Designing a minibinder against a Maricaulis protein required for attachment to host cells

Target sequence, possibly one domain of the protein: MKKALIDTVTWLAAFDGGKALIWHNEGFDDQPNLKLVETLGIDNPPDRDQGEDRPGRFPDPAHGRSAVSETDFHQQAKARFVDDVVEYLNKACAEKKFDRLVVMAPARALGEARSQFSDALAECLIEDPVDVTNEPVDKIEKRLAGLLTG

Starting binder, 86 residues: MSKEELAAEIILEAIITGSEELKEIFKAIIKSFYREVKPAFRKLAQEYGDPNNPEFQKEFEEYVNRKFEKFLKVMYKKLERHKEKQ

Co-folded model of the target and the binder:
């Protein structure tokens, strides 16, 4: 046994159905220092196969359902975005980019994400059901410190 | 600038600022650094069995250097944020 010390690399992913901020904590658990690694948005998804080859998967009924179809389309777009975020995180985990991941996302987005977390990611994951995507970084750091020491 | 020079500049700026809030922030960061390094020394010493082992000394020195860089970055960020609030 050669090395007894392991630096724990902690990442934070804060996302909702429209954007994600991916951070590396370069500070301490109780005094975090978040450095932005990646920003993802529904209009700028991560690099993946965007093989959407069947537009309009919804039925297009002849009567008065276009508003419902548009609502379903928006929800599908949000779900696809969350899937894109999870695919990015699964890939980063497989590439050993971090040892521990904190996810901060609203309960609906977490519900979508949970079915897509790889087994490896799930083993190093801490979930916090909160939307902080519009919060200043010092507030996100304070919440992270509470989770890691708390 | 060397790590020692950066640390000196941070300490000087904190003294000039004279803020009780910043003082408490720096105390917390120093405690965080110590809390990480102390158990790391114990764990590594246990693994190697002899603190005079050159591999122990090399690995611990590298660890402390990494943690000291993290320490300086955190202190500098807190100093910068405190100055922005003034």
């Amino acid at each position: 046994m050669k090395k007894a010390l392991i630096d724990t690399v902690t990442w934070l992913a804060a996302f909702d159905g429209g954007k994600a901020l991916i951070w590396h904590n370069e500070g301490f658990d109780d005094q975090p220092n978040l450095k932005l690694v990646e920003t993802l948005g529904i209009d700028n998804p991560p690099d993946r196969d965007q093989g959407e080859d069947r537009p309009g998967r919804f039925p297009d009924p002849a009567h008065g359902r276009s508003a419902v179809s548009e609502t379903d389309f928006h929800q599908q777009a949000k779900a696809r975005f969350v899937d894109d975020v999870v695919e990015y995180l699964n890939k980063a985990c497989a590439e050993k980019k971090f040892d521990r991941l904190v996810v901060m996302a609203p309960a609906r987005a977490l519900g979508e994400a949970r079915s897509q977390f790889s087994d490896a990611l799930a083993e190093c994951l801490i979930e916090d059901p909160v939307d902080v995507t519009n919060e200043p970084v010092d507030k996100i750091e304070k919440r992270l410190a509470g989770l890691l020491t708390g | 600038m060397s790590k020692e020079e950066l640390a000196a500049e941070i300490i000087l700026e904190a003294i000039i600022t004279g803020s009780e809030e910043l003082k408490e922030i720096f105390k917390a960061i120093i405690k965080s650094f110590y809390r990480e390094v102390k158990p790391a020394f114990r764990k590594l010493a246990q693994e190697y069995g002899d603190p005079n082992n050159p591999e122990f000394q090399k690995e611990f020195e590298e660890y402390v250097n990494r943690k000291f860089e993290k320490f300086l970055k955190v202190m500098y960020k807190k100093l910068e944020r405190h100055k922005e609030k003034q």

The site consisted mostly of two target loops, Met1 to Asp7 and Glu26 to Asn33, with a helix bearing Asp138 and Glu141 nearby. The binder faced them with its second and third helices. All structures and outcomes here came from computation, not from experiment. Each candidate was made from the running best and compared with it.

Candidate 1. Changing isoleucine 29 to aspartate, serine 32 to valine and phenylalanine 33 to methionine made the modelled interaction much weaker. The binder's Asp29 still touched the target's Gln31, but Val32 could not keep serine's hydrogen bond to the target's Asp30, and Met33 lost contact with its Phe28. Any of these edits could have contributed.

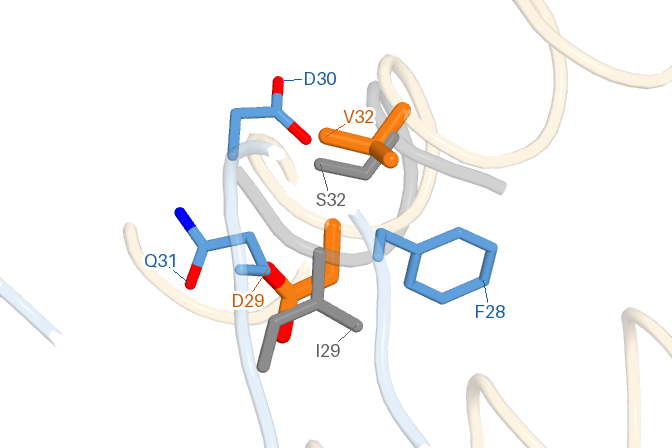
Serine 32 to valine and isoleucine 29 to aspartate near Phe28, Asp30 and Gln31, with old side chains gray, new ones orange and target residues blue. Throughout, dashed lines are the polar contacts of just the one model drawn; the text counts only contacts that most of the models share.

Candidate 2. Together, arginine 35 to histidine, alanine 40 to tryptophan and lysine 77 to tyrosine were computed to be unfavorable. The binder's His35 gave up the salt bridge to the target's Asp30, and Tyr77 traded the one to its Glu141 for a hydrogen bond. Trp40 added contact with the target's Ala4, apparently without compensating.

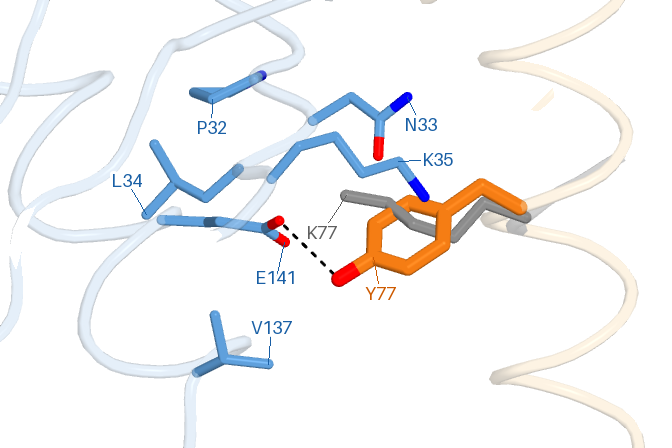
Lysine 77 to tyrosine near the target's Asn33 and Glu141.

Candidate 3. Lysine 73 to glutamate, in the third helix, left the score about level. The lysine had only grazed the target's Glu26 and Asn33. The glutamate put a like charge near Glu26, perhaps tolerated because water can screen charges at an interface's edge.

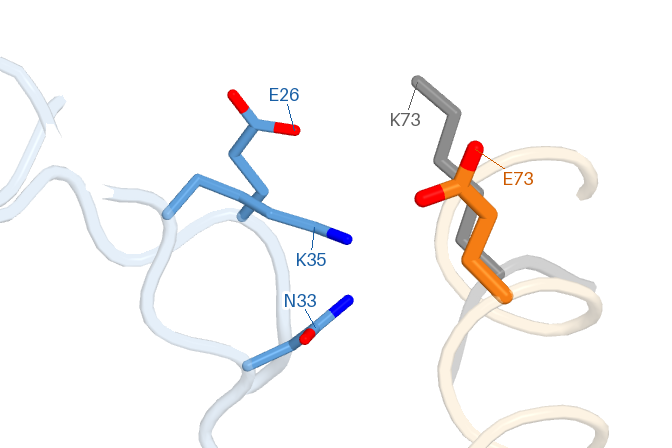
Lysine 73 to glutamate near the target's Glu26, Asn33 and Lys35.

Candidate 4. With phenylalanine 71 to methionine, the design was superior by the score and became the running best. Both side chains reached from the third helix to the target's Phe28, so the contacts alone did not explain the gain. Flexible methionine may have fitted that ring more comfortably.

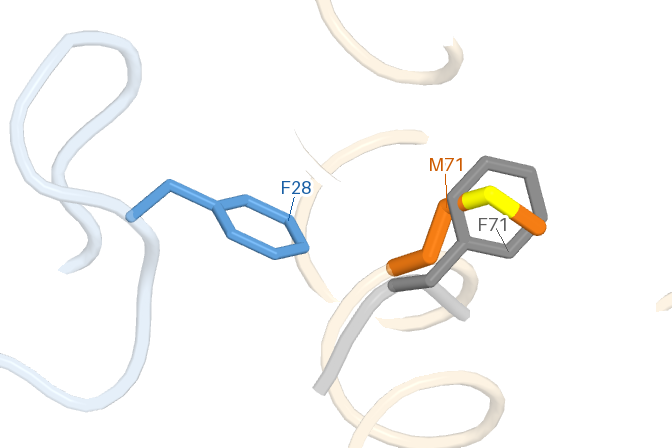
Phenylalanine 71 to methionine beside the target's Phe28.

Candidate 5. Isoleucine 29 to phenylalanine was computed to be strongly unfavorable. The new ring kept contact with the target's Gln31 and reached its Phe28, but the binder's Phe33 and Val74 both lost Phe28. Adding one hydrophobic contact seemed to have disrupted an existing cluster.

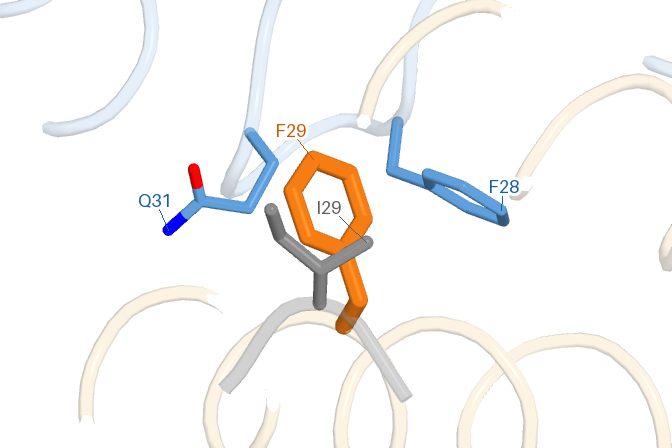
Isoleucine 29 to phenylalanine beside the target's Phe28 and Gln31.

Candidate 6. The modelled interaction changed little with lysine 70 to tryptophan. Lysine had lain along the target's Glu26, Gly27 and Phe28, hydrogen bonding to the Gly27 backbone. Tryptophan gave up that bond and Phe28 but reached the target's His24, plausibly an even trade.

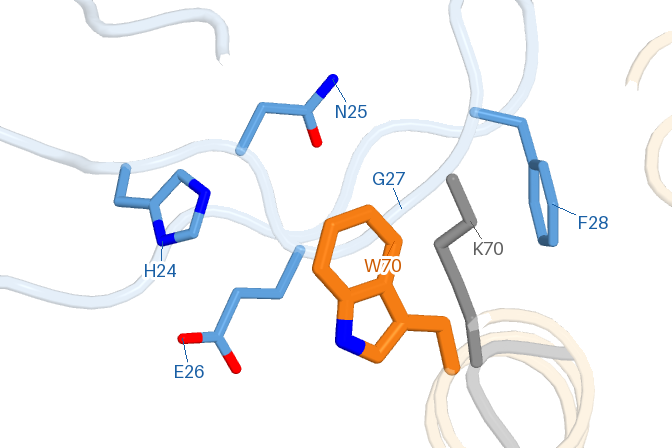
Lysine 70 to tryptophan along the target's His24 to Phe28.

Candidate 7. Isoleucine 29 to asparagine, glutamate 36 to arginine and leucine 44 to methionine gave a design far inferior by the score. The binder's Asn29 gained a hydrogen bond to the target's Gln31, and Arg36 stayed against Phe28. However, Met44 left the target's Ile6, and the binder's Phe33 and Val74 again lost Phe28, which may have outweighed the new bond.

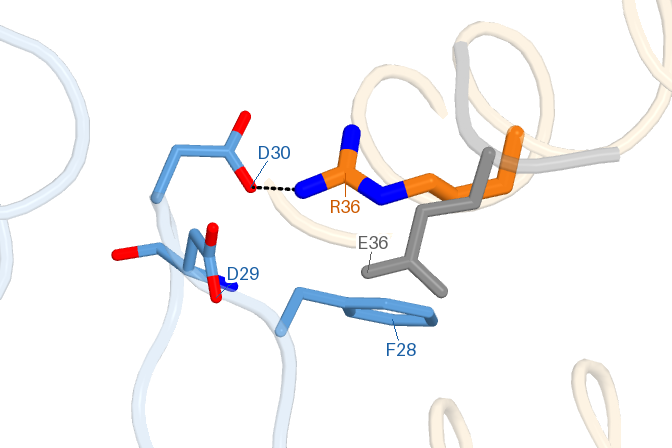
Glutamate 36 to arginine near the target's Phe28, Asp29 and Asp30.

Candidate 8. Combining glutamate 36 to aspartate, lysine 43 to arginine and lysine 77 to leucine weakened the modelled interaction greatly. The binder's Asp36 still met the target's Phe28, but Arg43 lost its Ile6. Nonpolar Leu77 could keep neither the hydrogen bond to the target's Asn33 nor the salt bridge to Glu141, although the binder's Lys78 took over the latter.

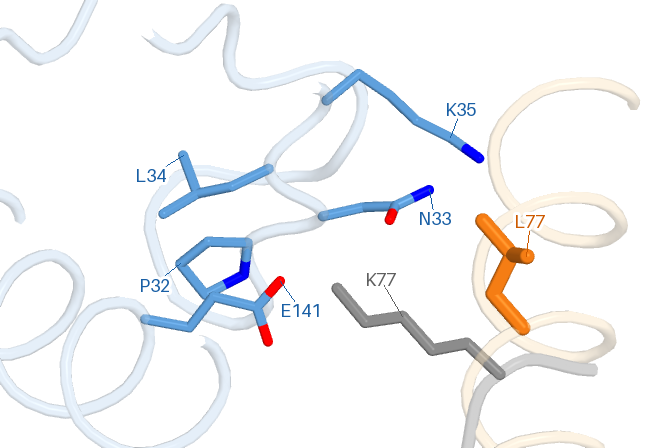
Lysine 77 to leucine near the target's Asn33 and Glu141.

Candidate 9. Leucine 44 to alanine strengthened the modelled interaction and was carried forward. In the running best, this second-helix leucine had touched the target's Ile6, whereas alanine met Leu5. The binder's Glu47 and Arg66 gained hydrogen bonds to the backbone of the target's Lys3 and Leu5, respectively. The smaller side chain probably let this loop settle closer.

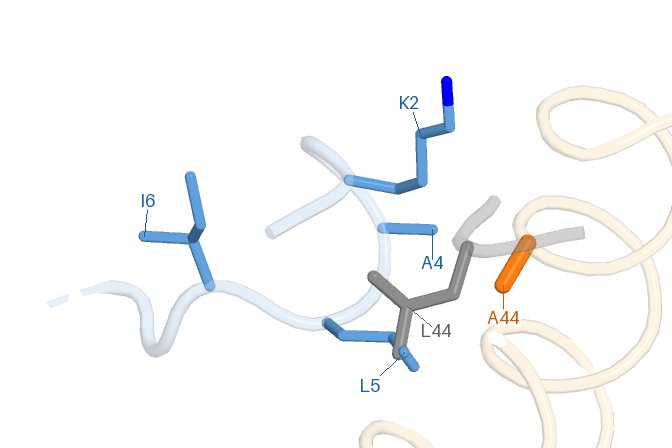
Leucine 44 to alanine beside the target's Lys2, Ala4, Leu5 and Ile6.

Candidate 10. Arginine 35 to tryptophan was computed to be roughly neutral. The salt bridge to the target's Asp30 disappeared and tryptophan found no lasting partner, suggesting that this charge pair had contributed little.

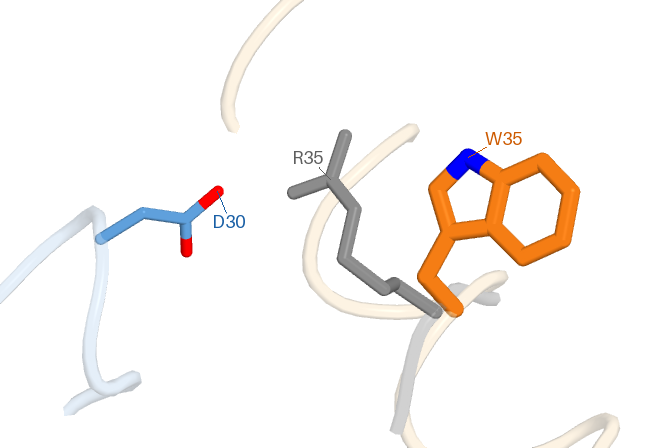
Arginine 35 to tryptophan near the target's Asp30.

Candidate 11. A design with alanine 40 to leucine, tyrosine 48 to phenylalanine and lysine 67 to arginine was inferior by the score. The binder's Arg67 preserved the salt bridge to the target's Asp7, and Leu40 rested against Leu5. But the binder's Ala44 lost Leu5, Phe48 lost the target's Lys2, and Glu47 lost its backbone hydrogen bond, suggesting a poorer fit to this loop.

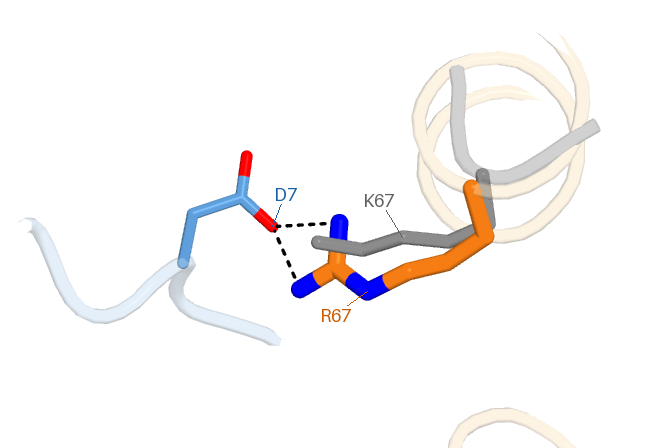
Lysine 67 to arginine beside the target's Asp7.

Candidate 12. Leucine 12 to arginine, glutamate 36 to valine and lysine 77 to threonine were computed to be favorable, and all were carried forward. The binder's Arg12, like the leucine, stayed off the target. Val36 kept contact with the target's Phe28, offering it a nonpolar neighbor in place of an acid. Thr77 gave up lysine's bonds to the target's Pro32 backbone and Glu141, but its hydroxyl bonded to Asn33 and Lys35. No edit could be credited individually.

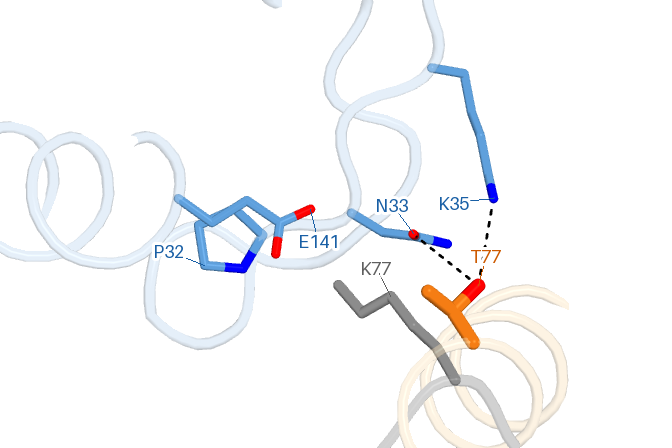
Lysine 77 to threonine among the target's Pro32, Asn33, Lys35 and Glu141.

Candidate 13. After valine 74 to phenylalanine, the modelled interaction was much weaker. Valine had touched the target's Phe28 and Asn33, and the ring also reached Gly27, Gln31 and Pro32. Meanwhile the binder's Ile29 and Ser32 lost Gln31, and Phe33 lost Phe28. The extra bulk probably wedged the loop away from the second helix.

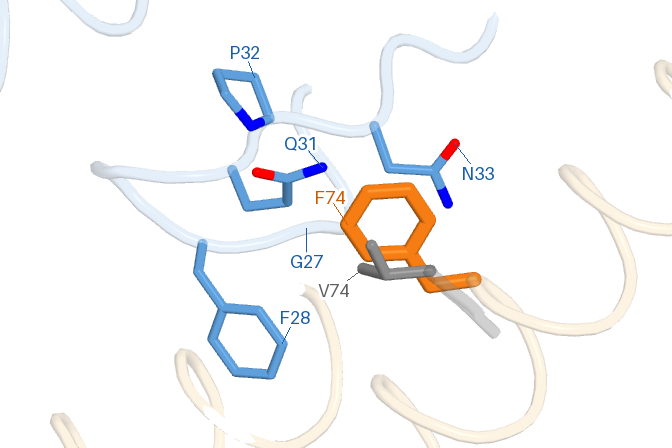
Valine 74 to phenylalanine against the target's Gly27, Phe28 and Gln31 to Asn33.

Candidate 14. Lysine 67 to asparagine made little difference to the score, although it removed a salt bridge to the target's Asp7 and left only a glancing contact with Phe28. The binder's Arg66, another partner of Asp7, may have sufficed.

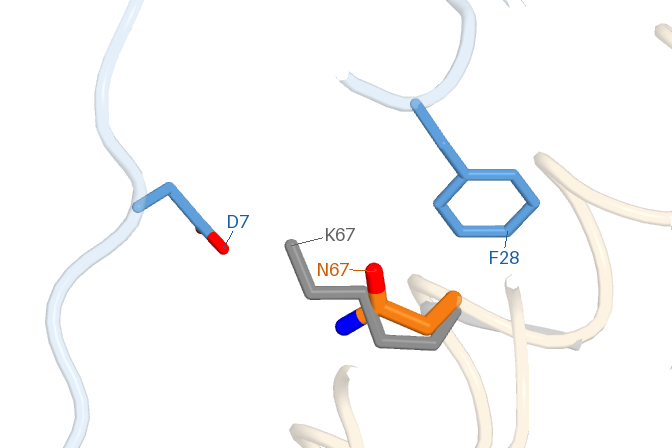
Lysine 67 to asparagine with the target's Asp7 and Phe28.

Candidate 15. Isoleucine 29 to tryptophan, alanine 44 to isoleucine and methionine 71 to leucine were computed to be highly unfavorable. The binder's Trp29 hydrogen bonded to the target's Gln31, and Leu71 kept Phe28. Yet Ile44 lost the target's Leu5, Val74 lost Phe28, and Thr77 lost its hydrogen bonds. Added bulk may have unsettled both target loops.

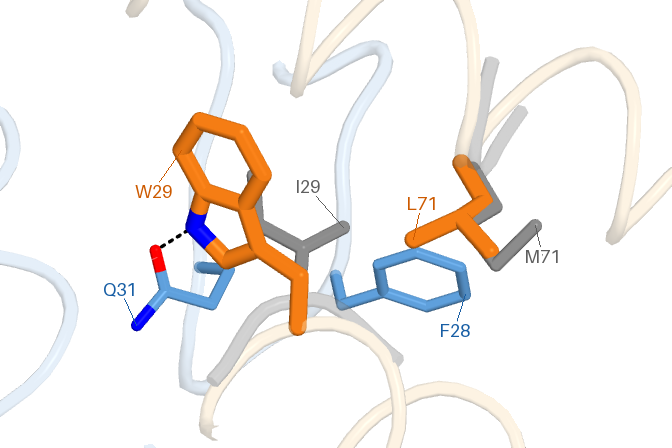
Isoleucine 29 to tryptophan and methionine 71 to leucine near the target's Phe28 and Gln31.

Candidate 16. Phenylalanine 26 to valine, lysine 67 to asparagine and valine 74 to phenylalanine proved far inferior by the score. The complex could not be modelled reliably, so its contacts offered no explanation. The binder's Phe26 had not engaged the target, and Asn67 had been tolerated alone, leaving Phe74 the likeliest cause.

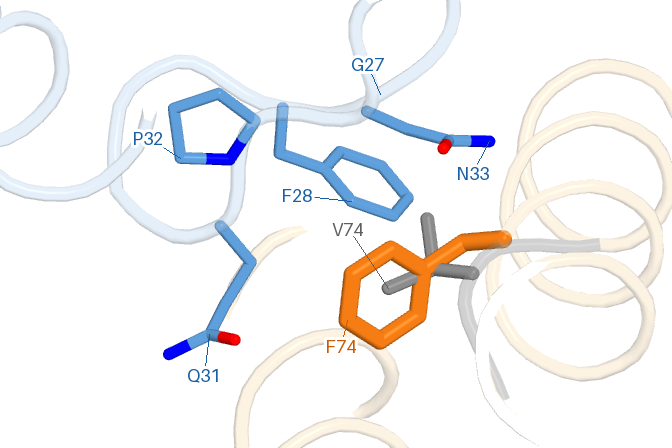
Valine 74 to phenylalanine with the target's Gly27, Phe28 and Gln31 to Asn33.

Candidate 17. Tyrosine 63 to phenylalanine left the modelled interaction essentially unchanged. Either ring rested against the target's Leu5, so the hydroxyl appeared dispensable.

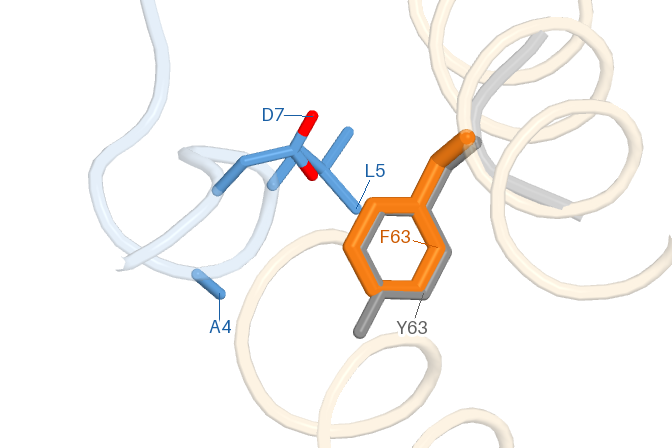
Tyrosine 63 to phenylalanine near the target's Ala4, Leu5 and Asp7.

Candidate 18. With glutamate 4 to proline, lysine 73 to aspartate and valine 74 to phenylalanine, the modelled interaction weakened sharply. The binder's Pro4 and Asp73 made no lasting target contact. Phe74 again spread across the target loop while Ile29 lost the target's Gln31, consistent with crowding.

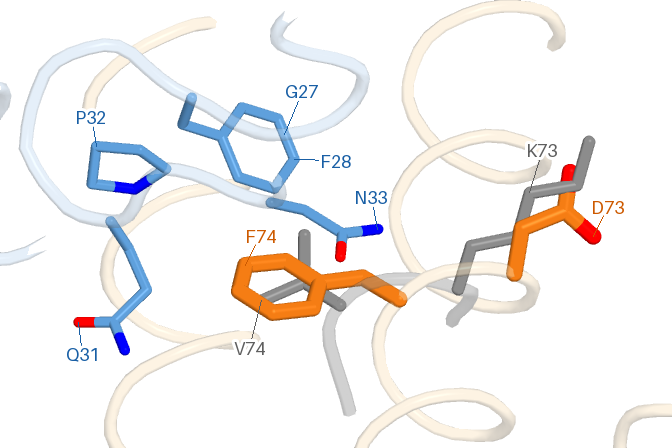
Valine 74 to phenylalanine and lysine 73 to aspartate near the target's Gly27, Phe28 and Gln31 to Asn33.

The overall best was candidate 12, far superior to the start by the score and with a confidently predicted interface. It carried Arg12, Val36, Ala44, Met71 and Thr77.

Final binder: MSKEELAAEIIREAIITGSEELKEIFKAIIKSFYRVVKPAFRKAAQEYGDPNNPEFQKEFEEYVNRKFEKMLKVMYTKLERHKEKQ

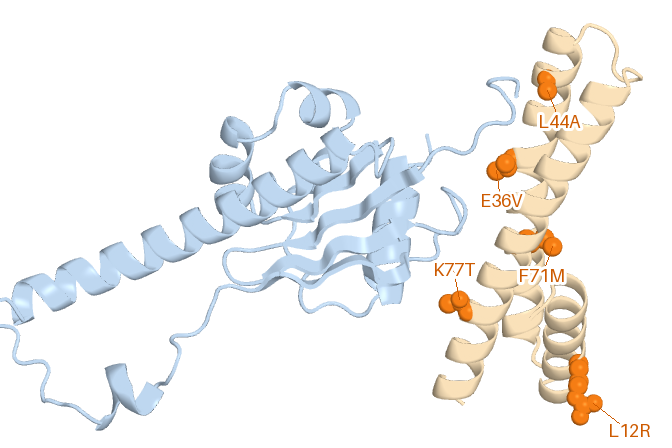
The final complex, with the target pale blue, the binder pale orange and side chains that differ from the start as orange spheres.

The predictions favored a snug, largely nonpolar cradle for the target's Phe28, built from the binder's Phe33, Val36, Met71 and Val74, with Ile29 against the target's Gln31 and Ser32 bonded to its Asp30. At the target's Leu5, they favored a small residue at binder position 44 and an aromatic ring at 63. The best design also bonded the binder's Arg66 to the target's Leu5 backbone and Asp7, and Thr77 to its Asn33 and Lys35, though neither residue was tested alone. Binder positions 35, 67, 70 and 73 each tolerated a change of charge.

The predictions argued most clearly against phenylalanine at binder position 74 and against replacing Ile29, since every such candidate scored far lower. Bulk that reached more of this target while displacing established contacts was the main thing to avoid.